Interviewer: The target is a bacterial DUF3006 domain-containing protein, with this sequence: MKEKAVIDRIEGSLAVLLVGEEEREMVVPLAHLPQGVEAGDWLRVEMEEGRLVGATLDPQETQARRQRIQAKLQRLLERGRRPGGS

The starting minibinder is: MSFEEMKKIFANMARSFTREQFVEFKNFMKQEIKELENEKDPFLKKFALQLKRILKLMEKEFEKESKKRQ

Backbone model:
Amino acid sequence: MKEKAVIDRIEGSLAVLLVGEEEREMVVPLAHLPQGVEAGDWLRVEMEEGRLVGATLDPQETQARRQRIQAKLQRLLERGRRPGGS
Amino acid sequence: MSFEEMKKIFANMARSFTREQFVEFKNFMKQEIKELENEKDPFLKKFALQLKRILKLMEKEFEKESKKRQ
């Protein structure tokens, strides 16, 4: 069964995932995930009998979210450099 | 940019504001935080929490600097 998940946080050698639209919390070994994953990365995960059997990055969803955060931060920084302006 | 770097940049910014400038910036930042809190993405909500902490730091830095100028 294939589902979307996001890495909520990484704690040592474990990753906490939020799986599916109900955001079910799942703890998996970081070694079972693609190399180089970070908190906030979106994954397509494959589940069998309640176990993670596959995971691949979803770069479009990950990039879209990172771009939104970058844009918000840039607006705050620019606003702070030119206060009182329009 | 790391959270520690963000704290330093915004703290320095707060120390340079007049009260009017700080009120305007705070309102702008609160609106950005509200938009992020309404997202379903938990990472965007986490960023909103980071910004709330930064805003609180800015308030402390602004008030400390205002007392020095009295």
């Amino acid at each position: 069964m294939k589902e979307k998940a996001v890495i909520d946080r990484i704690e040592g050698s474990l990753a906490v995932l939020l799986v599916g639209e109900e955001e079910r919390e799942m703890v998996v070994p970081l070694a079972h995930l693609p190399q180089g994953v970070e908190a906030g990365d979106w994954l397509r995960v494959e589940m069998e009998e309640g176990r993670l059997v596959g995971a691949t990055l979803d770069p479009q969803e990950t990039q879209a979210r990172r771009q939104r955060i970058q844009a918000k931060l840039q607006r705050l920084l620019e606003r702070g450099r030119r206060p009182g302006g329009s | 940019m790391s959270f520690e770097e963000m704290k330093k940049i915004f703290a320095n910014m707060a120390r340079s504001f007049t009260r009017e400038q700080f009120v305007e910036f705070k309102n702008f930042m609160k609106q950005e935080i509200k938009e992020l809190e309404n997202e379903k993405d938990p990472f965007l909500k986490k960023f909103a929490l980071q910004l709330k902490r930064i805003l609180k730091l800015m308030e402390k830095e602004f008030e400390k600097e205002s007392k020095k100028r009295q």

The structures and outcomes here are model predictions, so experiments might show something different.

What happens with M29L/D41N/F43E in the binder?

Designer: That variant ranks worse than the start, which stays as the template, the best design so far. In the start, binder M29 meets target L76, D41 forms a salt bridge with target R65, and F43 rests on target G40, R65 and I69. The variant cannot be placed reliably. Losing a charge pair and making a hydrophobic residue acidic could both hurt, but the effects are inseparable.

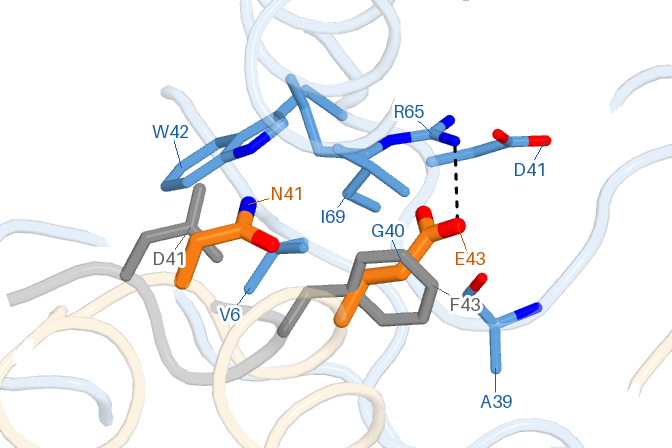
Binder F43E and D41N, with old side chains gray and new ones orange, beside target V6, G40, W42, R65 and I69 in blue. In every panel, a dashed line is a polar contact in that particular model; the text goes by what most predictions agree on, which may be fewer bonds.

Interviewer: How about M13F/M29F/L44A?

Designer: It brings a large predicted gain and becomes the template. Binder F13 keeps methionine's contacts with target L77 and G80 and adds R81, perhaps because a flat ring fits well over glycine. Binder F29 still meets target L76, while A44 gives up target R65 and R68 but keeps I69. Nearby, binder K40 gains a backbone hydrogen bond to target R65, and binder F43 shifts from target I69 to V6 and D8. No single substitution can take the credit.

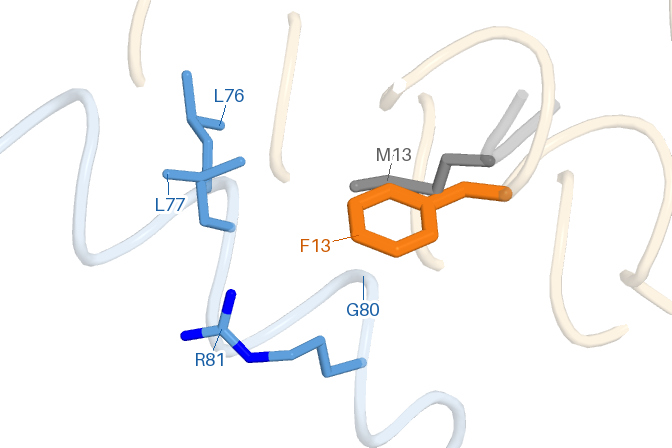
Binder M13F with target L76, L77, G80 and R81.

Interviewer: What does D41Q do?

Designer: It scores far below the template. Glutamine still lies against target W42 and R65, but being neutral, it forms no salt bridge. Binder K40 also loses its hydrogen bond, and F43 leaves target V6 and D8, suggesting that aspartate helps position this whole stretch.

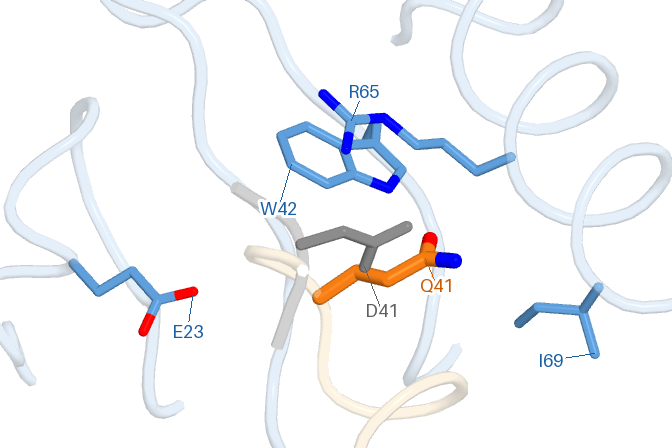
Binder D41Q with target E23, W42, R65 and I69.

Interviewer: And F10Y, in the first helix?

Designer: A large predicted loss. Binder F10 sits against three target leucines, L73, L76 and L77. Tyrosine loses L73, and binder F13 comes away from target L77. The added hydroxyl probably suits this oily patch poorly.

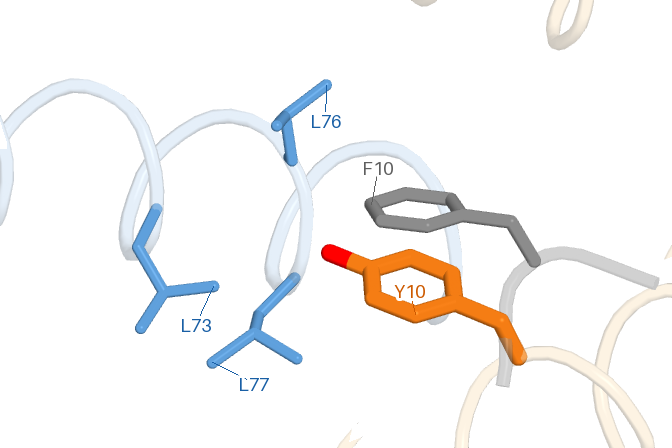
Binder F10Y beside target L73, L76 and L77.

Interviewer: How does M6L fare?

Designer: It ranks worse. Either side chain touches target L73, though farther away binder P42 loses target W42, and binder F43 loses target V6 and D8. The local contacts don't explain the result.

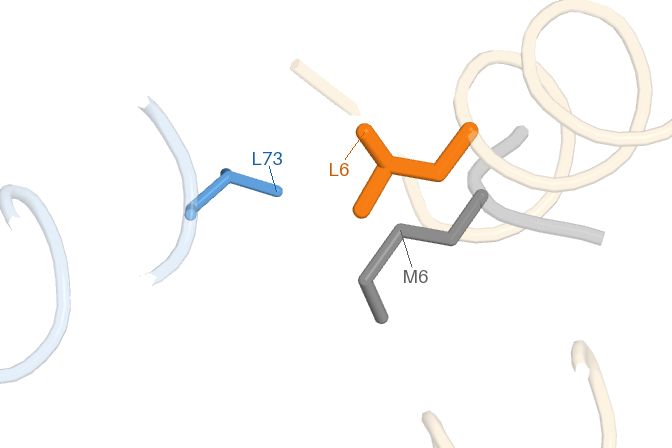
Binder M6L next to target L73.

Interviewer: What about A44I, in the third helix?

Designer: That ranks far worse. Alanine touches only target I69, while isoleucine also reaches R65. However, binder K40 loses its hydrogen bond to that arginine, and F43 leaves target D8. A bulky side chain here may crowd the neighbouring loop, which would fit the absence of both contacts with the original leucine.

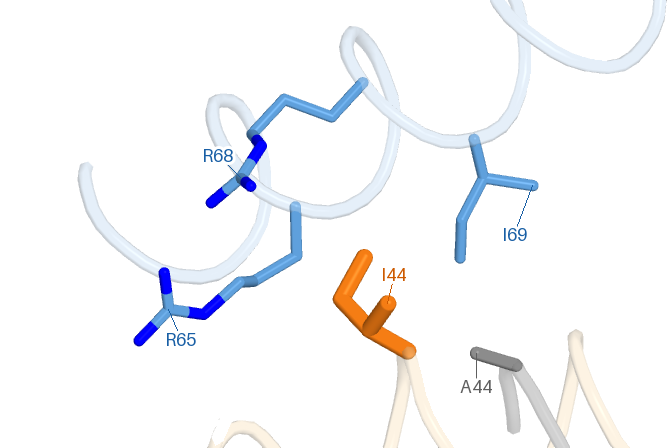
Binder A44I with target R65, R68 and I69.

Interviewer: What comes of D41I?

Designer: The predicted loss is large. Isoleucine keeps contact with target W42 and R65 but cannot pair with the arginine's charge. Binder K40 loses its hydrogen bond, and P42 and F43 lose target W42 and V6, respectively. Hydrophobic contact apparently cannot replace what aspartate offers.

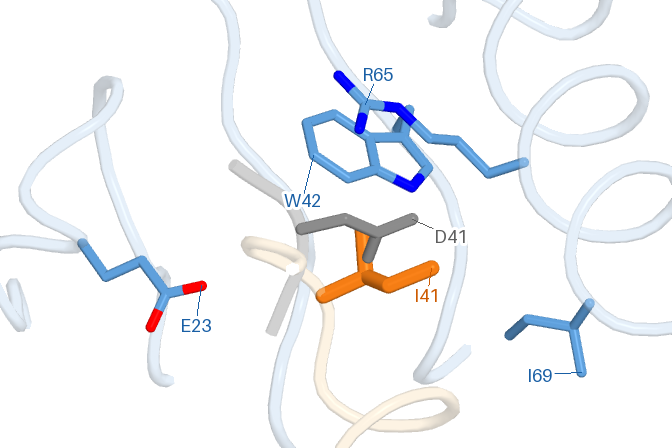
Binder D41I among target E23, W42, R65 and I69.

Interviewer: And F10E?

Designer: It scores far below the template. No dependable binding arrangement emerges, so its contacts are unknown. The likely trouble is that replacing the ring against target L73, L76 and L77 would bury a charge among leucines, stripping it of water.

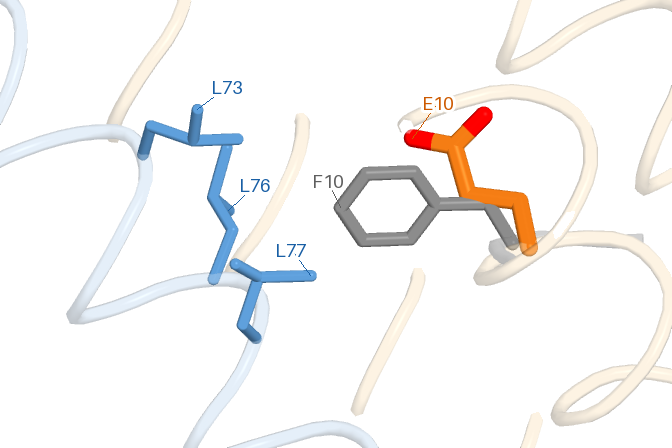
Binder F10E, overlaid on the template's pose, with target L73, L76 and L77.

Interviewer: Where does P42K land?

Designer: Far below the template. At the start of the binder's third helix, proline nestles against target V6, L18, E23 and W42. Lysine keeps L18 and adds a salt bridge to target D8 and a backbone hydrogen bond to E23, but approaches the positive target R9. Binder D41 also stops packing against target W42 and R65. Repulsion and a looser fit may outweigh the new bonds.

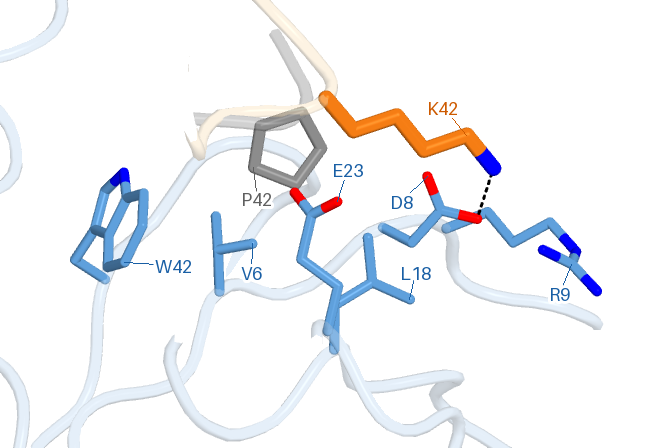
Binder P42K with target V6, D8, R9, L18, E23 and W42.

Interviewer: What does K45R do?

Designer: It ranks better and is carried forward in the template. Both residues form a salt bridge with target E23, and the only other change is that binder P42 loses target W42. Arginine's broad charged group might pair better with glutamate, though the contacts alone don't show why it helps.

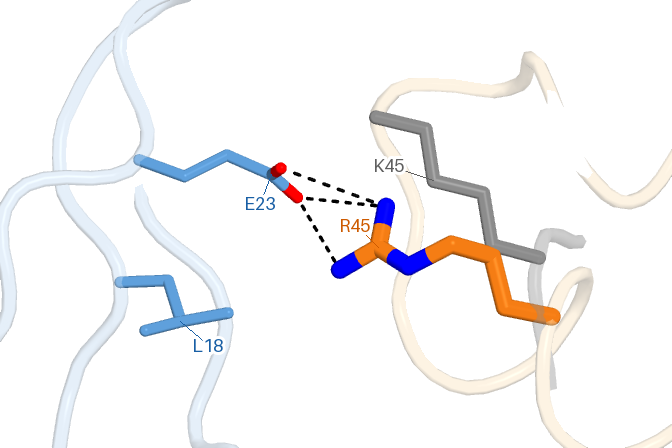
Binder K45R near target L18 and E23.

Interviewer: How about F28R, in the second helix?

Designer: That is a predicted loss. Phenylalanine lies across target R75, L76 and R79, whereas arginine keeps only R79 and puts like charges together. A ring can lie along arginine side chains without repelling them, which probably suits this spot better.

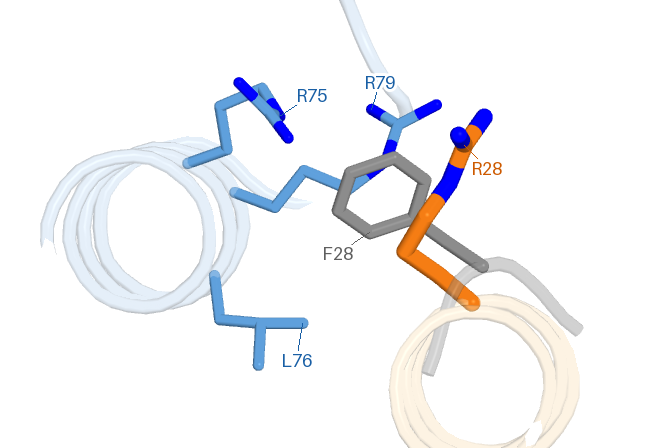
Binder F28R with target R75, L76 and R79.

Interviewer: And F10V?

Designer: It ranks far worse. Valine makes no lasting contact with the target, where phenylalanine meets L73, L76 and L77. Binder F43 also shifts from target V6, D8 and A39 to I69. Being hydrophobic seems insufficient at position 10 without the reach of the ring.

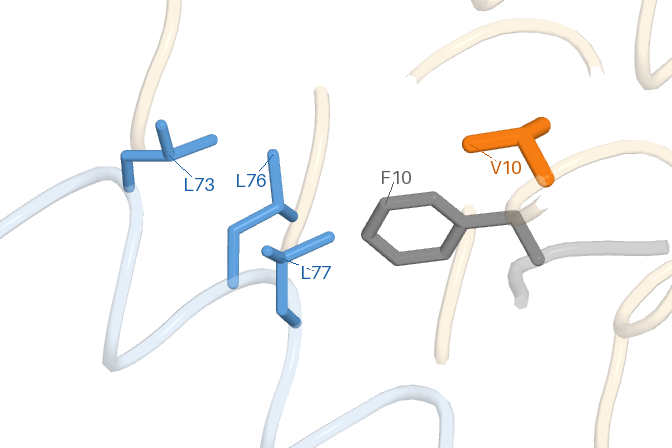
Binder F10V with target L73, L76 and L77.

Interviewer: What happens with D41P?

Designer: The variant scores far below the template. Aspartate rests against target W42 and R65, while proline touches V6 instead, and binder P42 and F43 both lose that valine. Proline's constrained backbone may reshape the loop. With glutamine and isoleucine also ranking far worse, a short acidic side chain appears preferred.

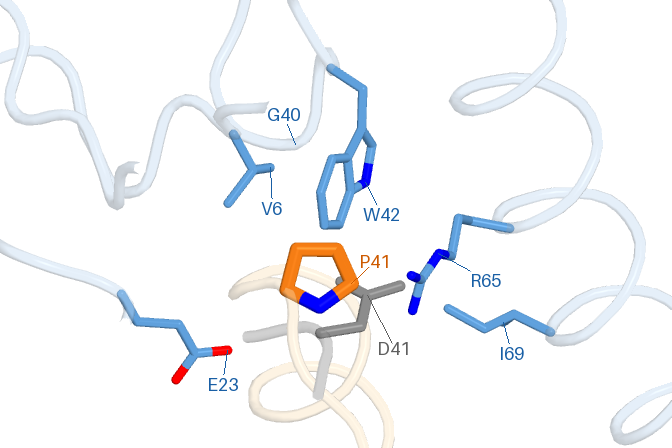
Binder D41P with target V6, E23, G40, W42, R65 and I69.

Interviewer: How does F10L/F29H/E39G compare?

Designer: It gives a large predicted loss. In the template, binder F10 covers the target's leucine patch, F29 meets target L76, and E39 only grazes target R65 and R68. The variant's placement is too uncertain to read contacts from. Losing the F10 ring is a plausible cause, but the more polar histidine or flexible glycine could contribute.

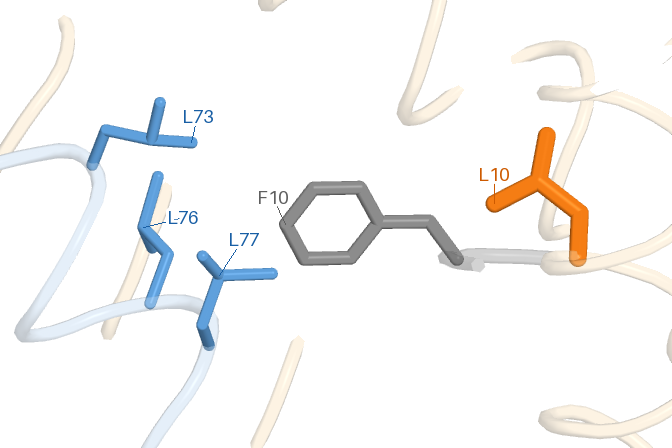
Binder F10L, overlaid on the template's pose, with target L73, L76 and L77.

Interviewer: What about F13K/F29L/K40D?

Designer: It ranks worse. Binder K13 touches target L77 and hydrogen-bonds to the backbone of L77 and R79, but lacks the ring's contacts with G80 and R81. Binder L29 keeps target L76, and D40 keeps the backbone bond to target R65 while losing E23. Binder F17 and Q21 leave target P83, and F25 leaves target G80. That end of the interface seems to loosen, though no substitution is isolated.

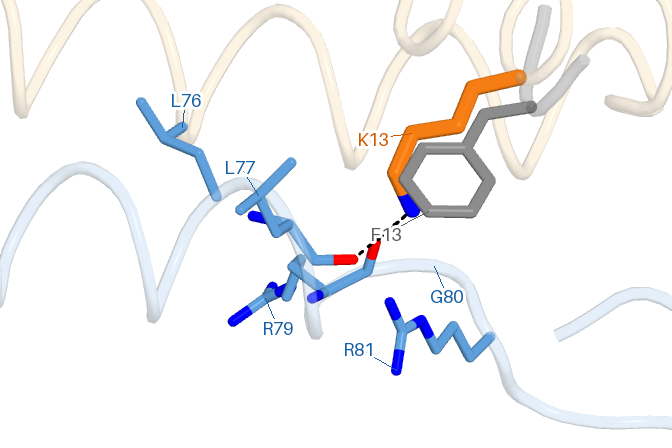
Binder F13K with target L76, L77, R79, G80 and R81.

Interviewer: And F25Y?

Designer: It scores about level with the template, which keeps F25. Tyrosine retains target R79 and G80 and adds a hydrogen bond to the backbone of target L76. That bond may simply repay the cost of taking the hydroxyl out of water.

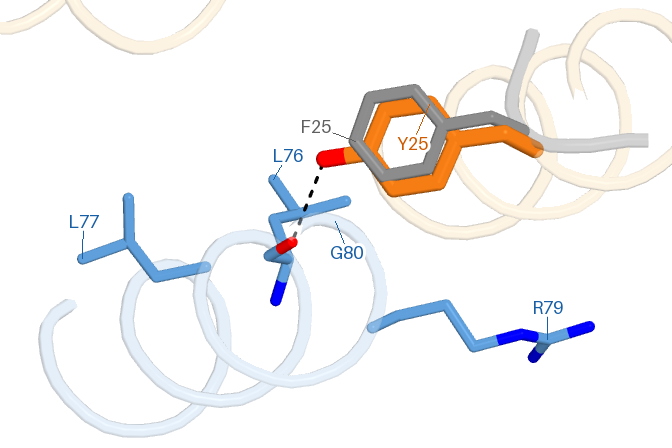
Binder F25Y beside target L76, L77, R79 and G80.

Interviewer: How does A11I/Q21I/A44S do?

Designer: It scores below the template. Binder position 11 has no consistent target contact either way, and I21 meets target P83 as glutamine does. Serine only brushes target I69, where alanine sits against it. That weaker contact might matter, despite new salt bridges from binder E39 to target R65 and R68, but the cause is unresolved.

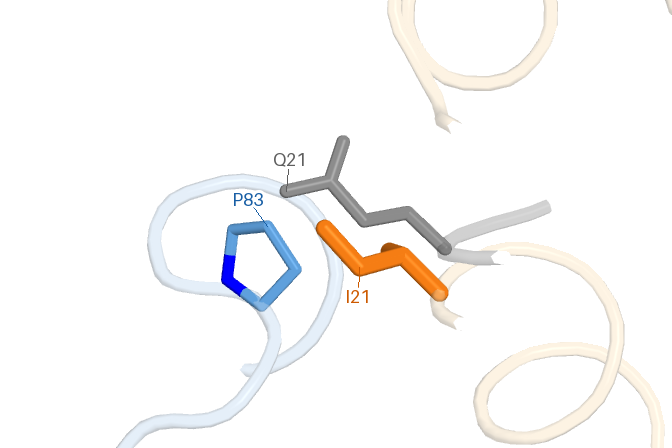
Binder Q21I next to target P83.

Interviewer: What is the effect of E32D?

Designer: A predicted loss. Glutamate bridges to both target K72 and R75 and touches L76. Aspartate, one carbon shorter, holds only K72, and binder F28 also loses target R75 and L76. Since the charge is unchanged, reach is the likely difference.

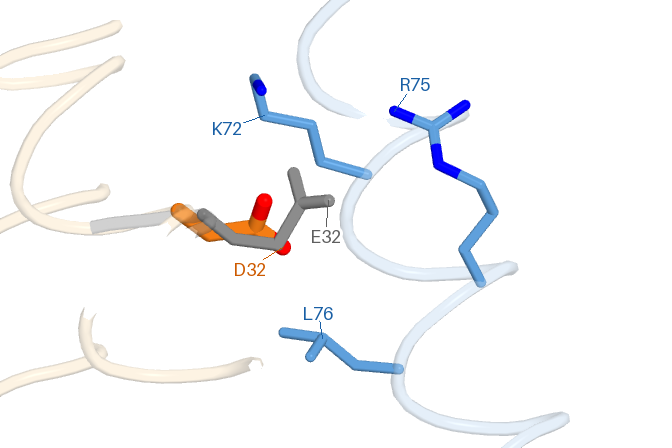
Binder E32D with target K72, R75 and L76.

Interviewer: And E35D/F43H/R45F?

Designer: That ranks far worse. Binder D35 preserves the salt bridge to target K72, but H43 trades target V6, D8, A39 and G40 for I69, and F45 loses the pairing with target E23. Binder K46 loses its salt bridge to target D8, and binder K40 its hydrogen bond. Together, the substitutions appear to disrupt the fit against the target's strands.

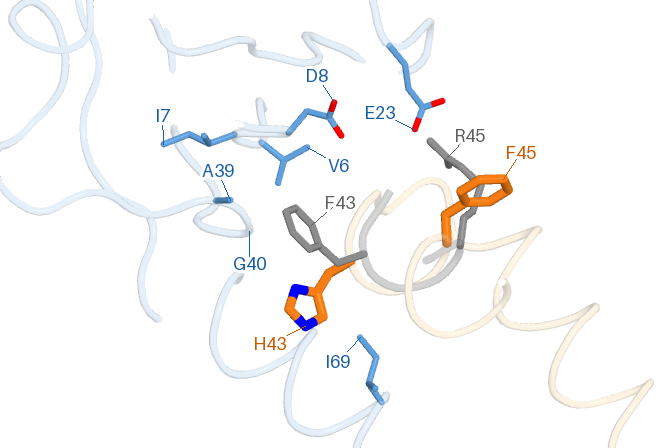
Binder F43H and R45F with target V6, D8, E23, A39, G40 and I69.

Interviewer: Which design is best overall?

Designer: The one carrying M13F/M29F/L44A/K45R, which ranks far better than the start and has a confidently predicted interface.

Its sequence is: MSFEEMKKIFANFARSFTREQFVEFKNFFKQEIKELENEKDPFARKFALQLKRILKLMEKEFEKESKKRQ

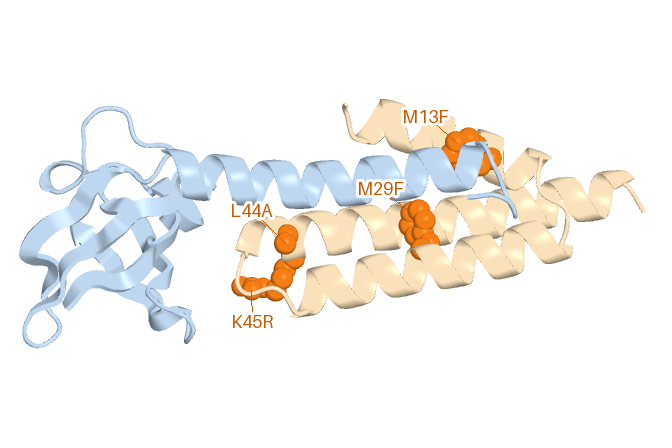
The whole final complex, with the target pale blue, the binder pale orange and side chains that differ from the start as orange spheres.

Interviewer: So what does this target want from a binder?

Designer: The predictions favor hydrophobic, largely aromatic cover for the target helix from L73 to R81. That means phenylalanine at binder positions 10 and 28, supported by F13, F29, M6 and either phenylalanine or tyrosine at 25. Alongside, binder E32 and E35 pair with target K72, and position 32 appears to need glutamate's length to reach target R75 too.

Around target R65, I69 and the strands, they favor a short acidic D41 in the binder, followed by P42, F43 and a small A44. Binder R45 and K46 supply positive partners for target E23 and D8.

They disfavor polar or short side chains at binder position 10, positive charge at 28 or 42, replacing D41, and bulk at 44. An extra hydrogen bond or salt bridge seems a poor trade here when it costs existing packing.